Student: The target is a phosphopantetheine-binding protein from Actinomycetes, possibly one domain of a larger chain, and the binder is a nanobody of 116 residues.
Target sequence: MDESKKVQTMESSPRSHSADLDFSGSADVLELVRSVWRDVLDFEPDDDIGFFDSGGDSHLLFVLVDRLSKASGQKLKTIEVLKADTVSGQADLLIRLRQAQPENSTDDS
Starting nanobody: QVQLVESGGGLVQPGGRLRLSCAASGFTSGIKIMQWYRQSPGTERELVAAILFRPDLTDYGDSVKGRFTISRDNAKTTVYLEMNSLKPEDTATYYCSAFIGNRDYWGRGTQVTVSS

Backbone model:
Amino acid sequence: MDESKKVQTMESSPRSHSADLDFSGSADVLELVRSVWRDVLDFEPDDDIGFFDSGGDSHLLFVLVDRLSKASGQKLKTIEVLKADTVSGQADLLIRLRQAQPENSTDDS
Amino acid sequence: QVQLVESGGGLVQPGGRLRLSCAASGFTSGIKIMQWYRQSPGTERELVAAILFRPDLTDYGDSVKGRFTISRDNAKTTVYLEMNSLKPEDTATYYCSAFIGNRDYWGRGTQVTVSS
């Protein structure tokens, strides 16, 4: 039974359709947010330390909001990002926003 | 129970000034963010200004940048909105909001009317 390389082993793998993994993809969303922060801050963030405690500032906040919006396909408001001020919080925000609306019913322009 | 009380609204001529106040009380957790929103009849509520309590960071809606200033009184947990160079399009009900304990709380609003 070598099907372990199938759907269940595709963490960060691009290989398969994975509708169920979208709901269980919290680790993927977490890594997405982490990667955006890493790019914005130029170092590896701690998932639970706030953006401004991690060396962010107001200018970098605008970059963060823009890049998170683009990477996630969600139109994020600056205040939502401020209220979810950690990597973990922003990952949870993105998961909630995706679950709260039908895919592609959003205005993704 | 958390209460937010706005004051300072009124009628003013274009080019005039007003200062809004919002006093927060009844909270047991620290305030993270306080905000001013406004809404005119038939429109969506929009962000006017926000102040993050740590770090001390402010942000403004594009239509009010350079004209409005948000500030706070550390001793009383009160925020202010200094509104200068007021225009008819600033006419709205202004609402105070506070983010405390991962919840949003809202005041009842105060009316600002700018009319020539």
Where on the target does the nanobody sit?

Tutor: On a mostly greasy patch formed largely by helices. The target offers Phe52, Leu61, Phe62, Ile79 and Leu82 as oily surface, Ser58 and Thr78 as small polar neighbours, and Lys77 and Lys83 as positive charges. Ser58 lies in the motif where such proteins typically carry their phosphopantetheine arm. The nanobody reaches this patch with all three of its variable loops, CDR1, CDR2 and CDR3. Residue numbers simply count along each chain, so they are not a standard antibody numbering.

Student: How far can I trust what you tell me about each mutant?

Tutor: Everything here, structures and outcomes alike, is computed, and nothing was measured. Whether any of these designs really binds is unknown.

Student: Start with a double mutant: Leu57His in CDR2 and Asp104Tyr in CDR3. How does it compare with the starting design?

Tutor: Its predicted binding is weaker, so the starting design remains the baseline. There, the binder's Leu57 rests against the target's Phe52 and Ser58, while Asp104 forms a salt bridge with Lys83. The mutant gets no placement the model trusts, so its new contacts can't be read. A likely reason is that tyrosine has no negative charge to offer Lys83, but the two substitutions can't be separated.

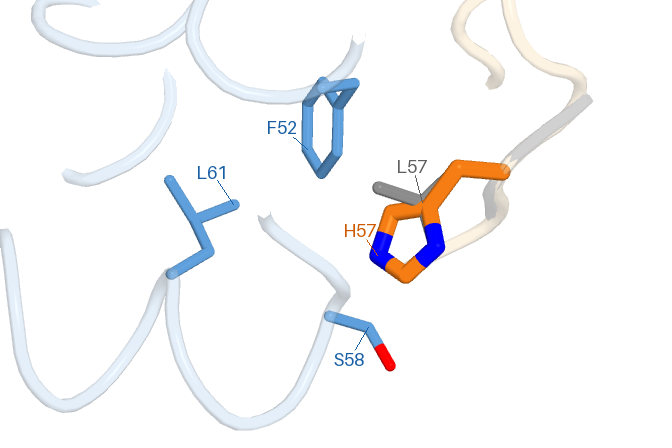
Close-up of Leu57His, laid onto the earlier design's pose, with the old side chain gray, the new one orange and the target's Phe52, Ser58 and Leu61 blue. Throughout, dashed lines are the polar contacts of just the one model drawn; the text counts only contacts that most of the models share.

Student: What about Ala50Val in CDR2 with Phe99Leu in CDR3?

Tutor: This mutant ranks lower in the predictions, and the baseline is unchanged. Ala50 only grazes the target's Ile79, whereas Phe99 lies against the target's Lys83. With both substitutions in place, the model no longer settles on a reliable arrangement. Perhaps leucine, lacking an aromatic ring, covers the lysine less well, though valine may share the blame.

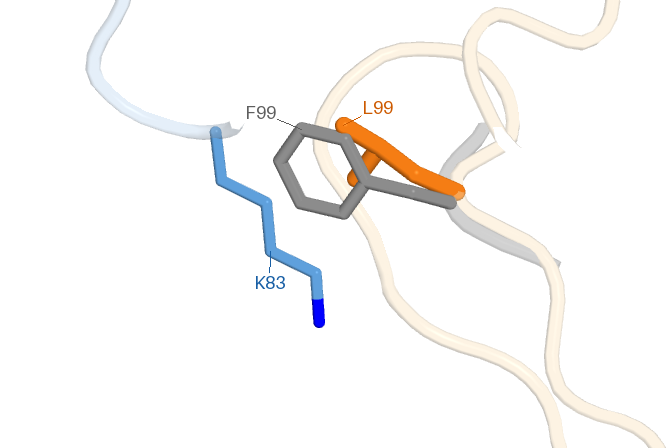
Close-up of Phe99Leu, laid onto the earlier design's pose, with the target's Lys83.

Student: Next, a single substitution in CDR2: Pro55Arg.

Tutor: It is expected to help, and the mutant becomes the new baseline. Pro55 touches the target's Phe52, and Arg55 keeps that contact. Nearby, the binder's Leu57 now also reaches Leu82 on the target. Arginine's long side chain can plausibly cover a phenylalanine while its charged end stays in water.

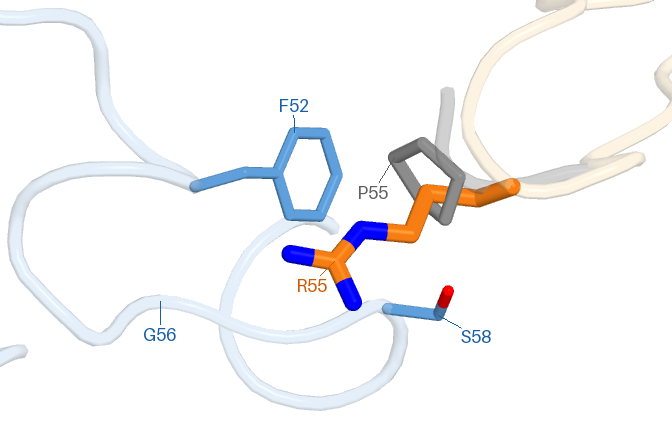
Close-up of Pro55Arg, the old binder laid onto the new pose, with the target's Phe52, Gly56 and Ser58.

Student: Asp104Glu keeps the negative charge in CDR3. What happens?

Tutor: The modelled interaction gets much weaker, and the Arg55 design stays the baseline. Asp104 pairs with the target's Lys83; for Glu104, the model offers no dependable pose in which to look for that pair. Since the charge is the same, the extra length of glutamate is the probable problem.

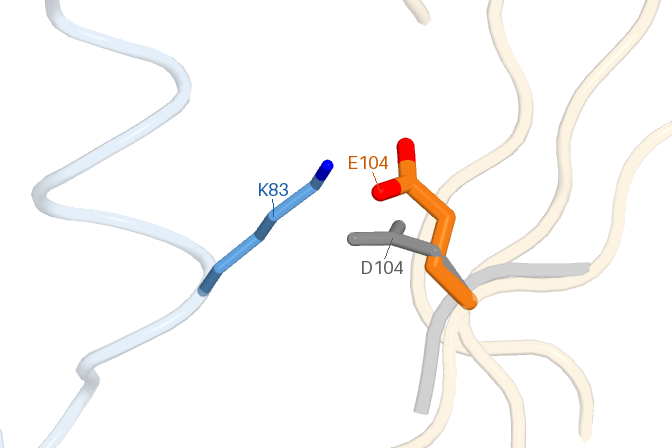
Close-up of Asp104Glu, laid onto the earlier design's pose, with the target's Lys83.

Student: Then Phe99Glu, also in CDR3. It would put a negative charge near that same lysine.

Tutor: By the score it is far inferior to the baseline, which doesn't change. Phe99 lies against the target's Lys83, and once it is glutamate the predicted complex loses its definition. The inference is that this spot needs the bulk and greasiness of phenylalanine more than another charge.

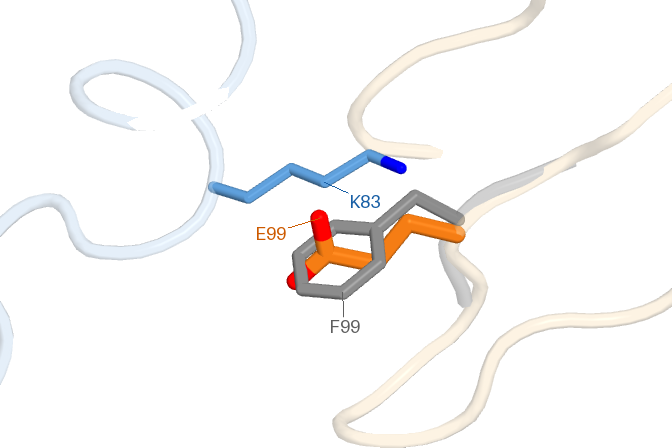
Close-up of Phe99Glu, laid onto the earlier design's pose, with the target's Lys83.

Student: Now Gly30Leu in CDR1 together with Leu57Ile in CDR2.

Tutor: Predicted binding is about the same, so the baseline stays. Position 30 has no steady contact with the target before or after. At 57, leucine touches the target's Phe62 and Leu82, while isoleucine touches Phe52, Ser58 and Leu61. Elsewhere, the binder's Leu47 gains Ile79, and Asp59 gains Thr78, including a hydrogen bond to its backbone, but Gln35 lets go of Ile79. Gains and losses may roughly cancel.

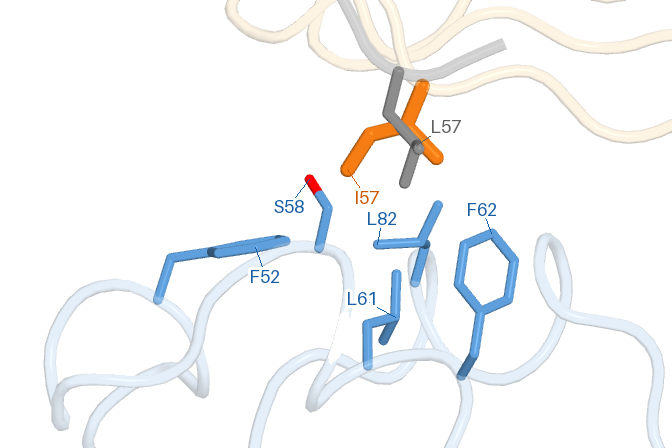
Close-up of Leu57Ile, with the target's Phe52, Ser58, Leu61, Phe62 and Leu82.

Student: Gln35Asp in CDR1 with Arg54Tyr in CDR2?

Tutor: This pair is expected to hurt badly, and it is not carried forward. In the baseline, Gln35 touches the target's Ile79, and Arg54 both covers Phe52 and forms a salt bridge with Asp53. The mutant's pose is too uncertain to show what replaces them. Tyrosine can't supply arginine's positive charge to Asp53, which may matter, but aspartate at 35 changed at the same time.

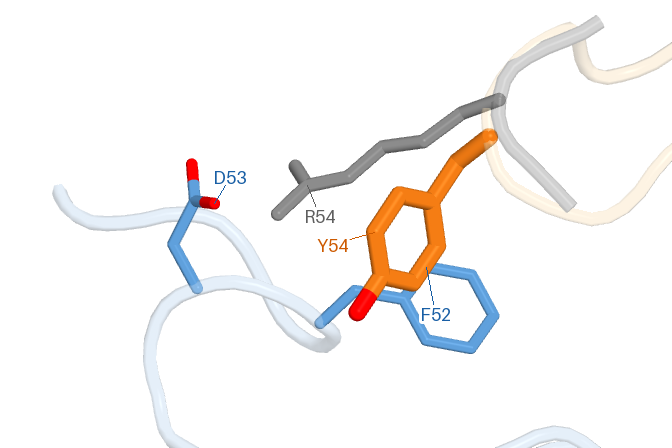
Close-up of Arg54Tyr, with the target's Phe52 and Asp53.

Student: Two more in CDR2: Leu57Pro and Asp59Asn.

Tutor: The mutant ranks lower than the baseline in the predictions and is dropped. Leu57 touches the target's Phe62 and Leu82; Pro57 touches only Phe52. Asp59 has a faint contact with Thr78, and Asn59 has no steady one. Proline is smaller than leucine and probably covers less of the greasy surface, though the share owed to Asn59 is unknown.

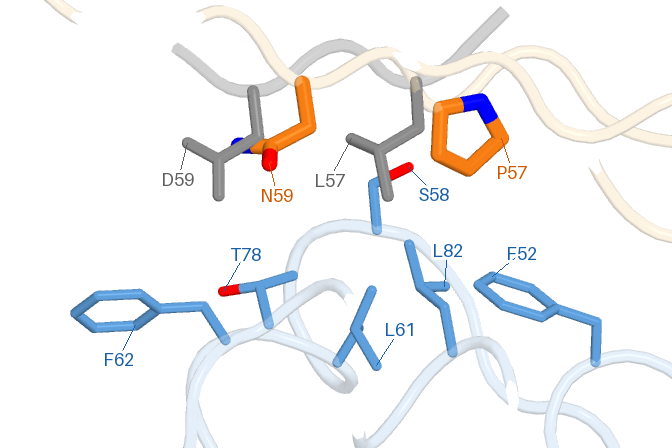
Close-up of Leu57Pro and Asp59Asn, with the target's Phe52, Ser58, Leu61, Phe62, Thr78 and Leu82.

Student: And in CDR1, Ile33Tyr with Gln35Leu?

Tutor: Predicted binding is much weaker, so the baseline holds. Ile33 sits against the target's Ile79, Leu82 and Lys83, with Gln35 beside it on Ile79. After the double substitution, the model can't place the binder with any assurance. Tyrosine is considerably larger than isoleucine and may not fit there, but leucine at 35 could contribute too.

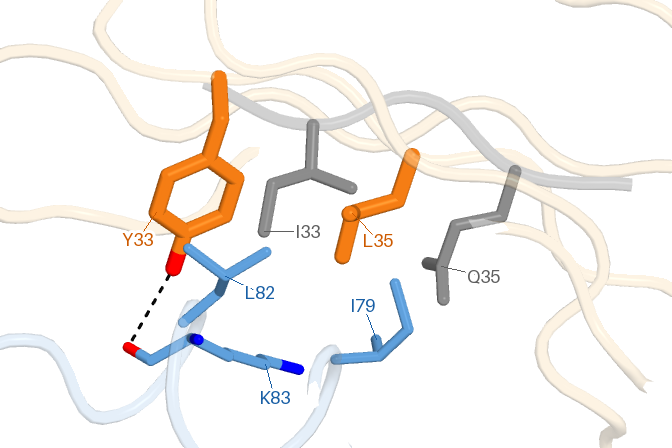
Close-up of Ile33Tyr and Gln35Leu, with the target's Ile79, Leu82 and Lys83.

Student: Leu52Glu and Arg54Ala, both in CDR2. That swaps one greasy residue and one charged one.

Tutor: The mutant is superior by the score and becomes the new baseline, now carrying Glu52, Ala54 and Arg55. The contacts don't explain why. Leu52 touches the target's Phe52 and Leu82, and Glu52 keeps only Leu82. Arg54 gives up both Phe52 and its salt bridge with Asp53, since Ala54 has no steady contact. Gln35 also loses its firm hold on Ile79. The whole pose shifts, so a residue-by-residue tally is a poor guide to this predicted gain.

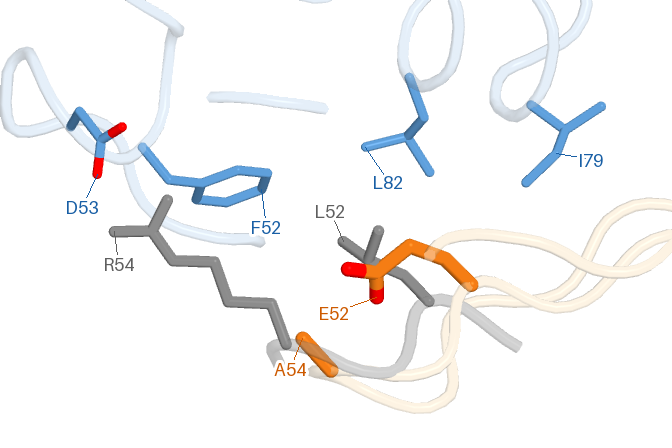
Close-up of Leu52Glu and Arg54Ala, with the target's Phe52, Asp53, Ile79 and Leu82.

Student: On that baseline, try Arg55Lys in CDR2 with Phe99His in CDR3.

Tutor: It is expected to hurt severely, and the baseline is kept. Arg55 lies on the target's Phe52, and Phe99 on its Lys83; neither contact can be traced in the mutant, whose modelled pose is unreliable. Histidine is smaller and more polar than phenylalanine, a plausible cause. Lysine's own effect stays hidden.

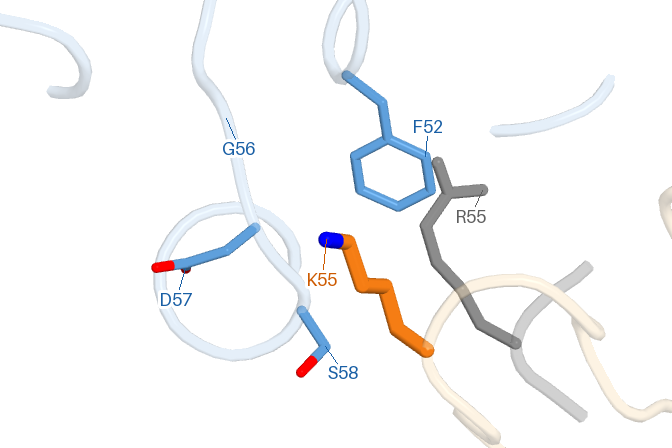
Close-up of Arg55Lys, with the target's Phe52, Gly56, Asp57 and Ser58.

Student: Gln35Asp again, this time alone?

Tutor: Predicted binding is essentially level with the baseline, so the substitution isn't adopted. Gln35 has only light contact with the target's Ile79 and Lys83, while Asp35 forms a salt bridge with Lys83. Opposite charges account for the new bond, but it brings no predicted advantage, perhaps because Asp104 already pairs with that lysine.

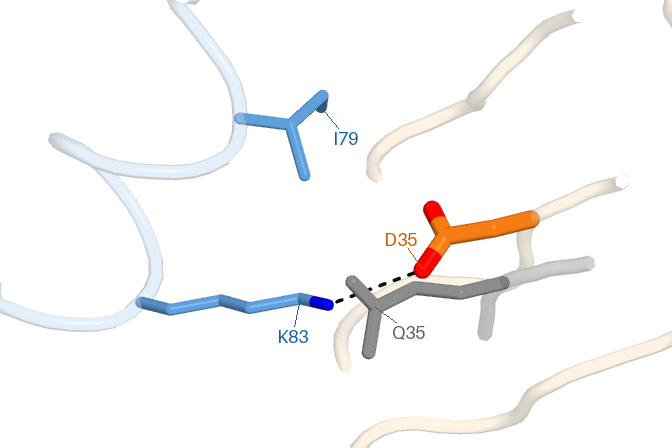
Close-up of Gln35Asp, with the target's Ile79 and Lys83.

Student: Ile33Gln in CDR1 and Phe99Ser in CDR3?

Tutor: The modelled interaction gets much weaker, leaving the baseline in place. Ile33 touches the target's Ile79, Leu82 and Lys83, and Phe99 covers Lys83 as well. Both greasy side chains become polar, which probably suits this oily patch poorly. No trustworthy pose emerges, and the pair can't be untangled.

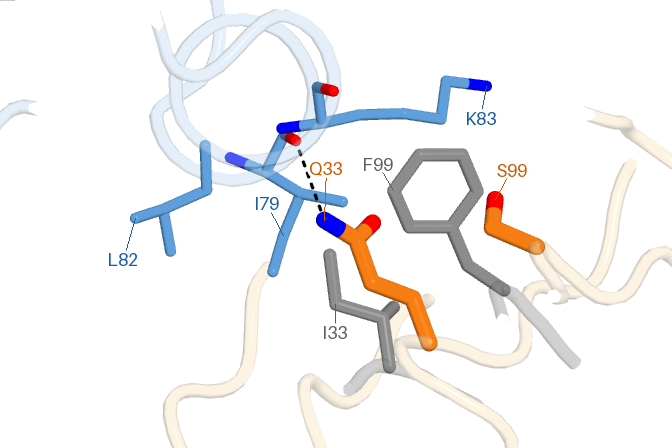
Close-up of Ile33Gln and Phe99Ser, with the target's Ile79, Leu82 and Lys83.

Student: Gentler changes, then: Ile33Val in CDR1 and Asp104Asn in CDR3.

Tutor: Even so, the mutant ranks far lower in the predictions, and the baseline stands. Ile33 has the same three target neighbours as before, and Asp104 holds its salt bridge with Lys83. Asparagine is close to aspartate in size but uncharged, so it can't make that salt bridge, which is the likelier cause. Valine is only slightly smaller than isoleucine, yet its part is untested, and the model gives no firm pose to check.

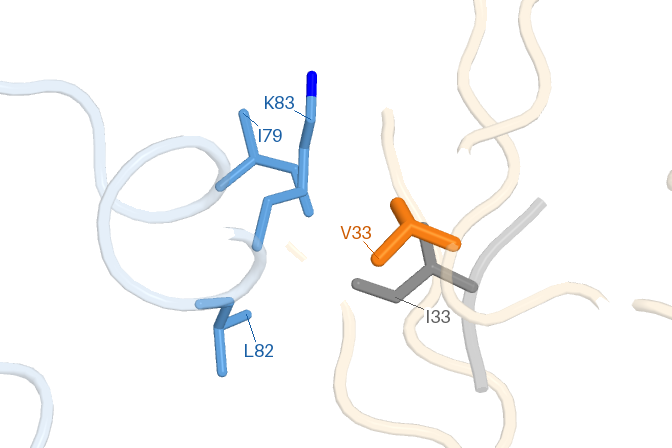
Close-up of Ile33Val, with the target's Ile79, Leu82 and Lys83.

Student: Gln35His in CDR1 with Phe99Tyr in CDR3? Tyrosine at least keeps the ring.

Tutor: Predicted binding is again much weaker, and nothing is carried forward. Gln35 has its light contacts with the target's Ile79 and Lys83, and Phe99 rests on Lys83. The mutant's arrangement can't be pinned down. Tyrosine's added hydroxyl makes it more polar, which might be unwelcome, but histidine at 35 could equally be responsible.

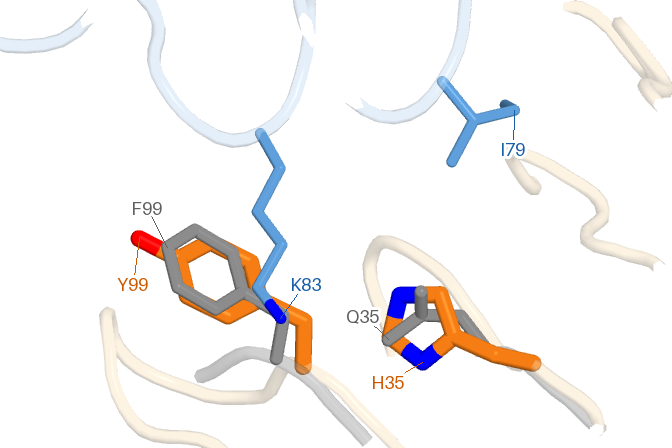
Close-up of Gln35His and Phe99Tyr, with the target's Ile79 and Lys83.

Student: Leu57Ile in CDR2, now without a partner?

Tutor: By the score it is superior, and Ile57 joins the baseline. Leu57 touches only Leu82 on the target in this pose; Ile57 touches Ser58, Leu61, Phe62 and Leu82. Gln35 also gains a hydrogen bond to Lys83. The broader greasy contact is the natural explanation. Earlier, the same substitution came with Leu30 on a different baseline and made no clear difference, so its value may depend on its surroundings.

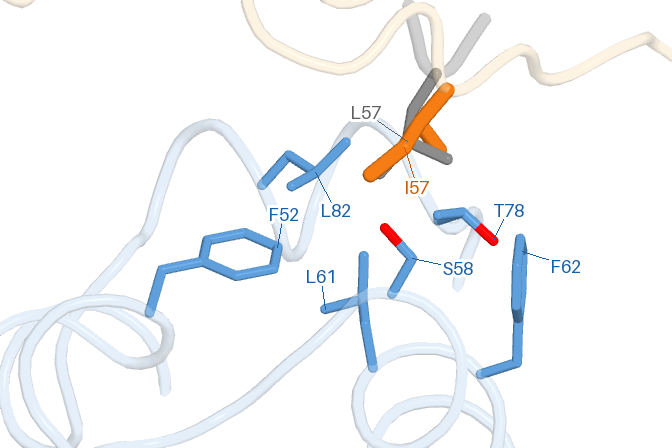
Close-up of Leu57Ile, with the target's Phe52, Ser58, Leu61, Phe62, Thr78 and Leu82.

Student: Gly30Leu in CDR1 and Phe53Leu in CDR2?

Tutor: They are expected to help as a pair, and both enter the baseline. The contacts offer no reason: neither position has a steady contact with the target before or after. An indirect effect within the nanobody is possible, but nothing here shows it, or which substitution matters.

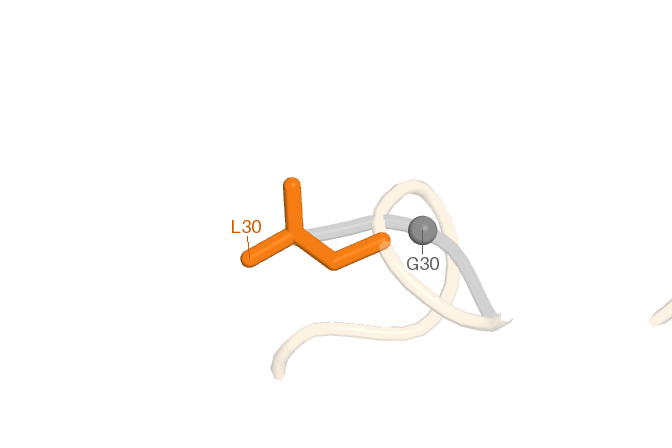
Close-up of Gly30Leu, with no target residue near enough to be drawn.

Student: Glu52Ala would trim one of the CDR2 changes already carried forward. What does it do?

Tutor: The modelled interaction gets weaker, so Glu52 stays in the baseline. Glu52 rests against the target's Leu82, and Ala52 scarcely reaches it. Alanine's shorter side chain is the simplest reason. As a single substitution, this one does show that glutamate is preferred to alanine here.

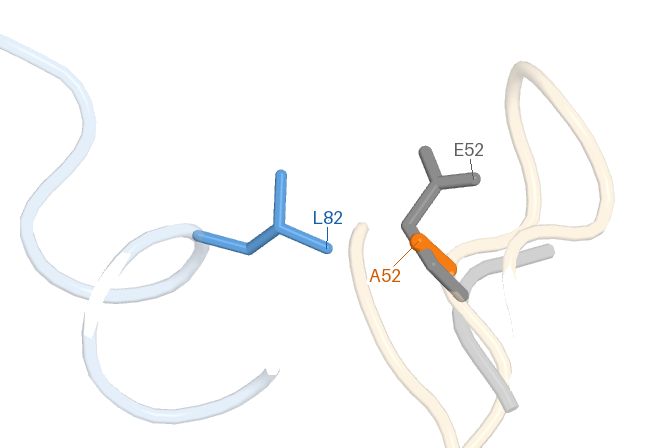
Close-up of Glu52Ala, with the target's Leu82.

Student: And Ile33Met in CDR1?

Tutor: It ranks lower in the predictions, and the baseline keeps Ile33. Yet the contacts look no poorer: Ile33 touches the target's Ile79 and Lys83, and Met33 touches those plus Leu82. So the contact list doesn't explain the drop. Methionine's greater flexibility might carry a cost, but that is only a guess.

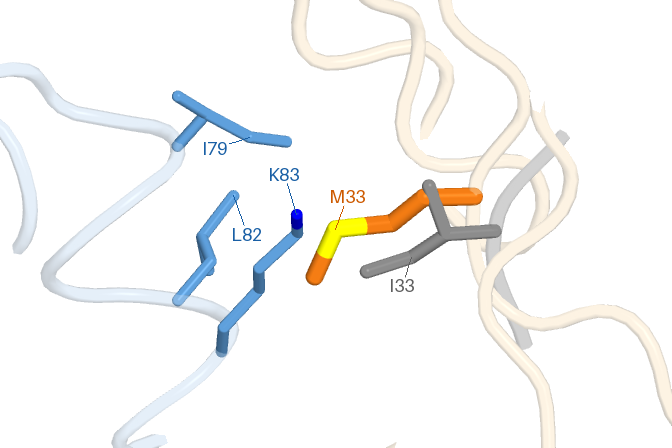
Close-up of Ile33Met, with the target's Ile79, Leu82 and Lys83.

Student: Which design stands at the end, and how does it compare with the start?

Tutor: The baseline with Leu30, Glu52, Leu53, Ala54, Arg55 and Ile57. Its predicted binding is far stronger than the starting design's, though the modelled interface earns only moderate confidence.
Final nanobody: QVQLVESGGGLVQPGGRLRLSCAASGFTSLIKIMQWYRQSPGTERELVAAIELARDITDYGDSVKGRFTISRDNAKTTVYLEMNSLKPEDTATYYCSAFIGNRDYWGRGTQVTVSS

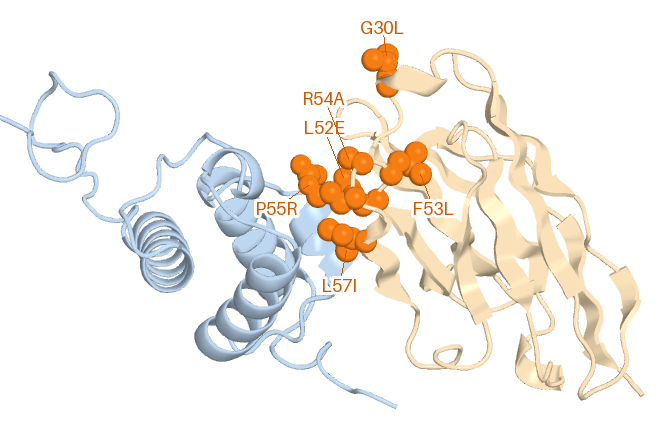
The whole final complex, target pale blue and binder pale orange, with the side chains that differ from the start as orange spheres.

Student: So what does this target want from a binder?

Tutor: The predictions favor a greasy centre edged with well-placed charges. At the target's Lys83, they favor Asp104 and Phe99 on the binder. Glutamate fails badly at either position on its own, so neither charge alone nor greater length is enough. Every other replacement tried at those two positions also lost, but always with a partner.

In CDR1, keep Ile33 against Ile79 and Lys83. Methionine alone is predicted to be worse; tyrosine, glutamine and valine lost only in pairs. Position 35 accepts glutamine or, in the later baseline, aspartate, both able to engage Lys83.

In CDR2, a mid-sized greasy residue suits position 57, with isoleucine favored over leucine in the later baseline, where it spans Phe52, Ser58, Leu61 and Leu82 in the final model. Histidine and proline there fared worse, though in company. Arg55 over Phe52 is favored over proline, and Glu52 against Leu82 over alanine. Keep Asp59, which hydrogen-bonds to the backbone of Thr78 and Ile79, and small Ala50 on Ile79; their replacements were tried only in losing pairs. Asp62, in the framework, adds a salt bridge with Lys77 and was never varied.

Avoid polar or poorly fitting side chains in the greasy centre, and don't judge by contact counts alone. Arg54 gave up a salt bridge in a pair predicted to help, and Leu30 and Leu53 came in without touching the target.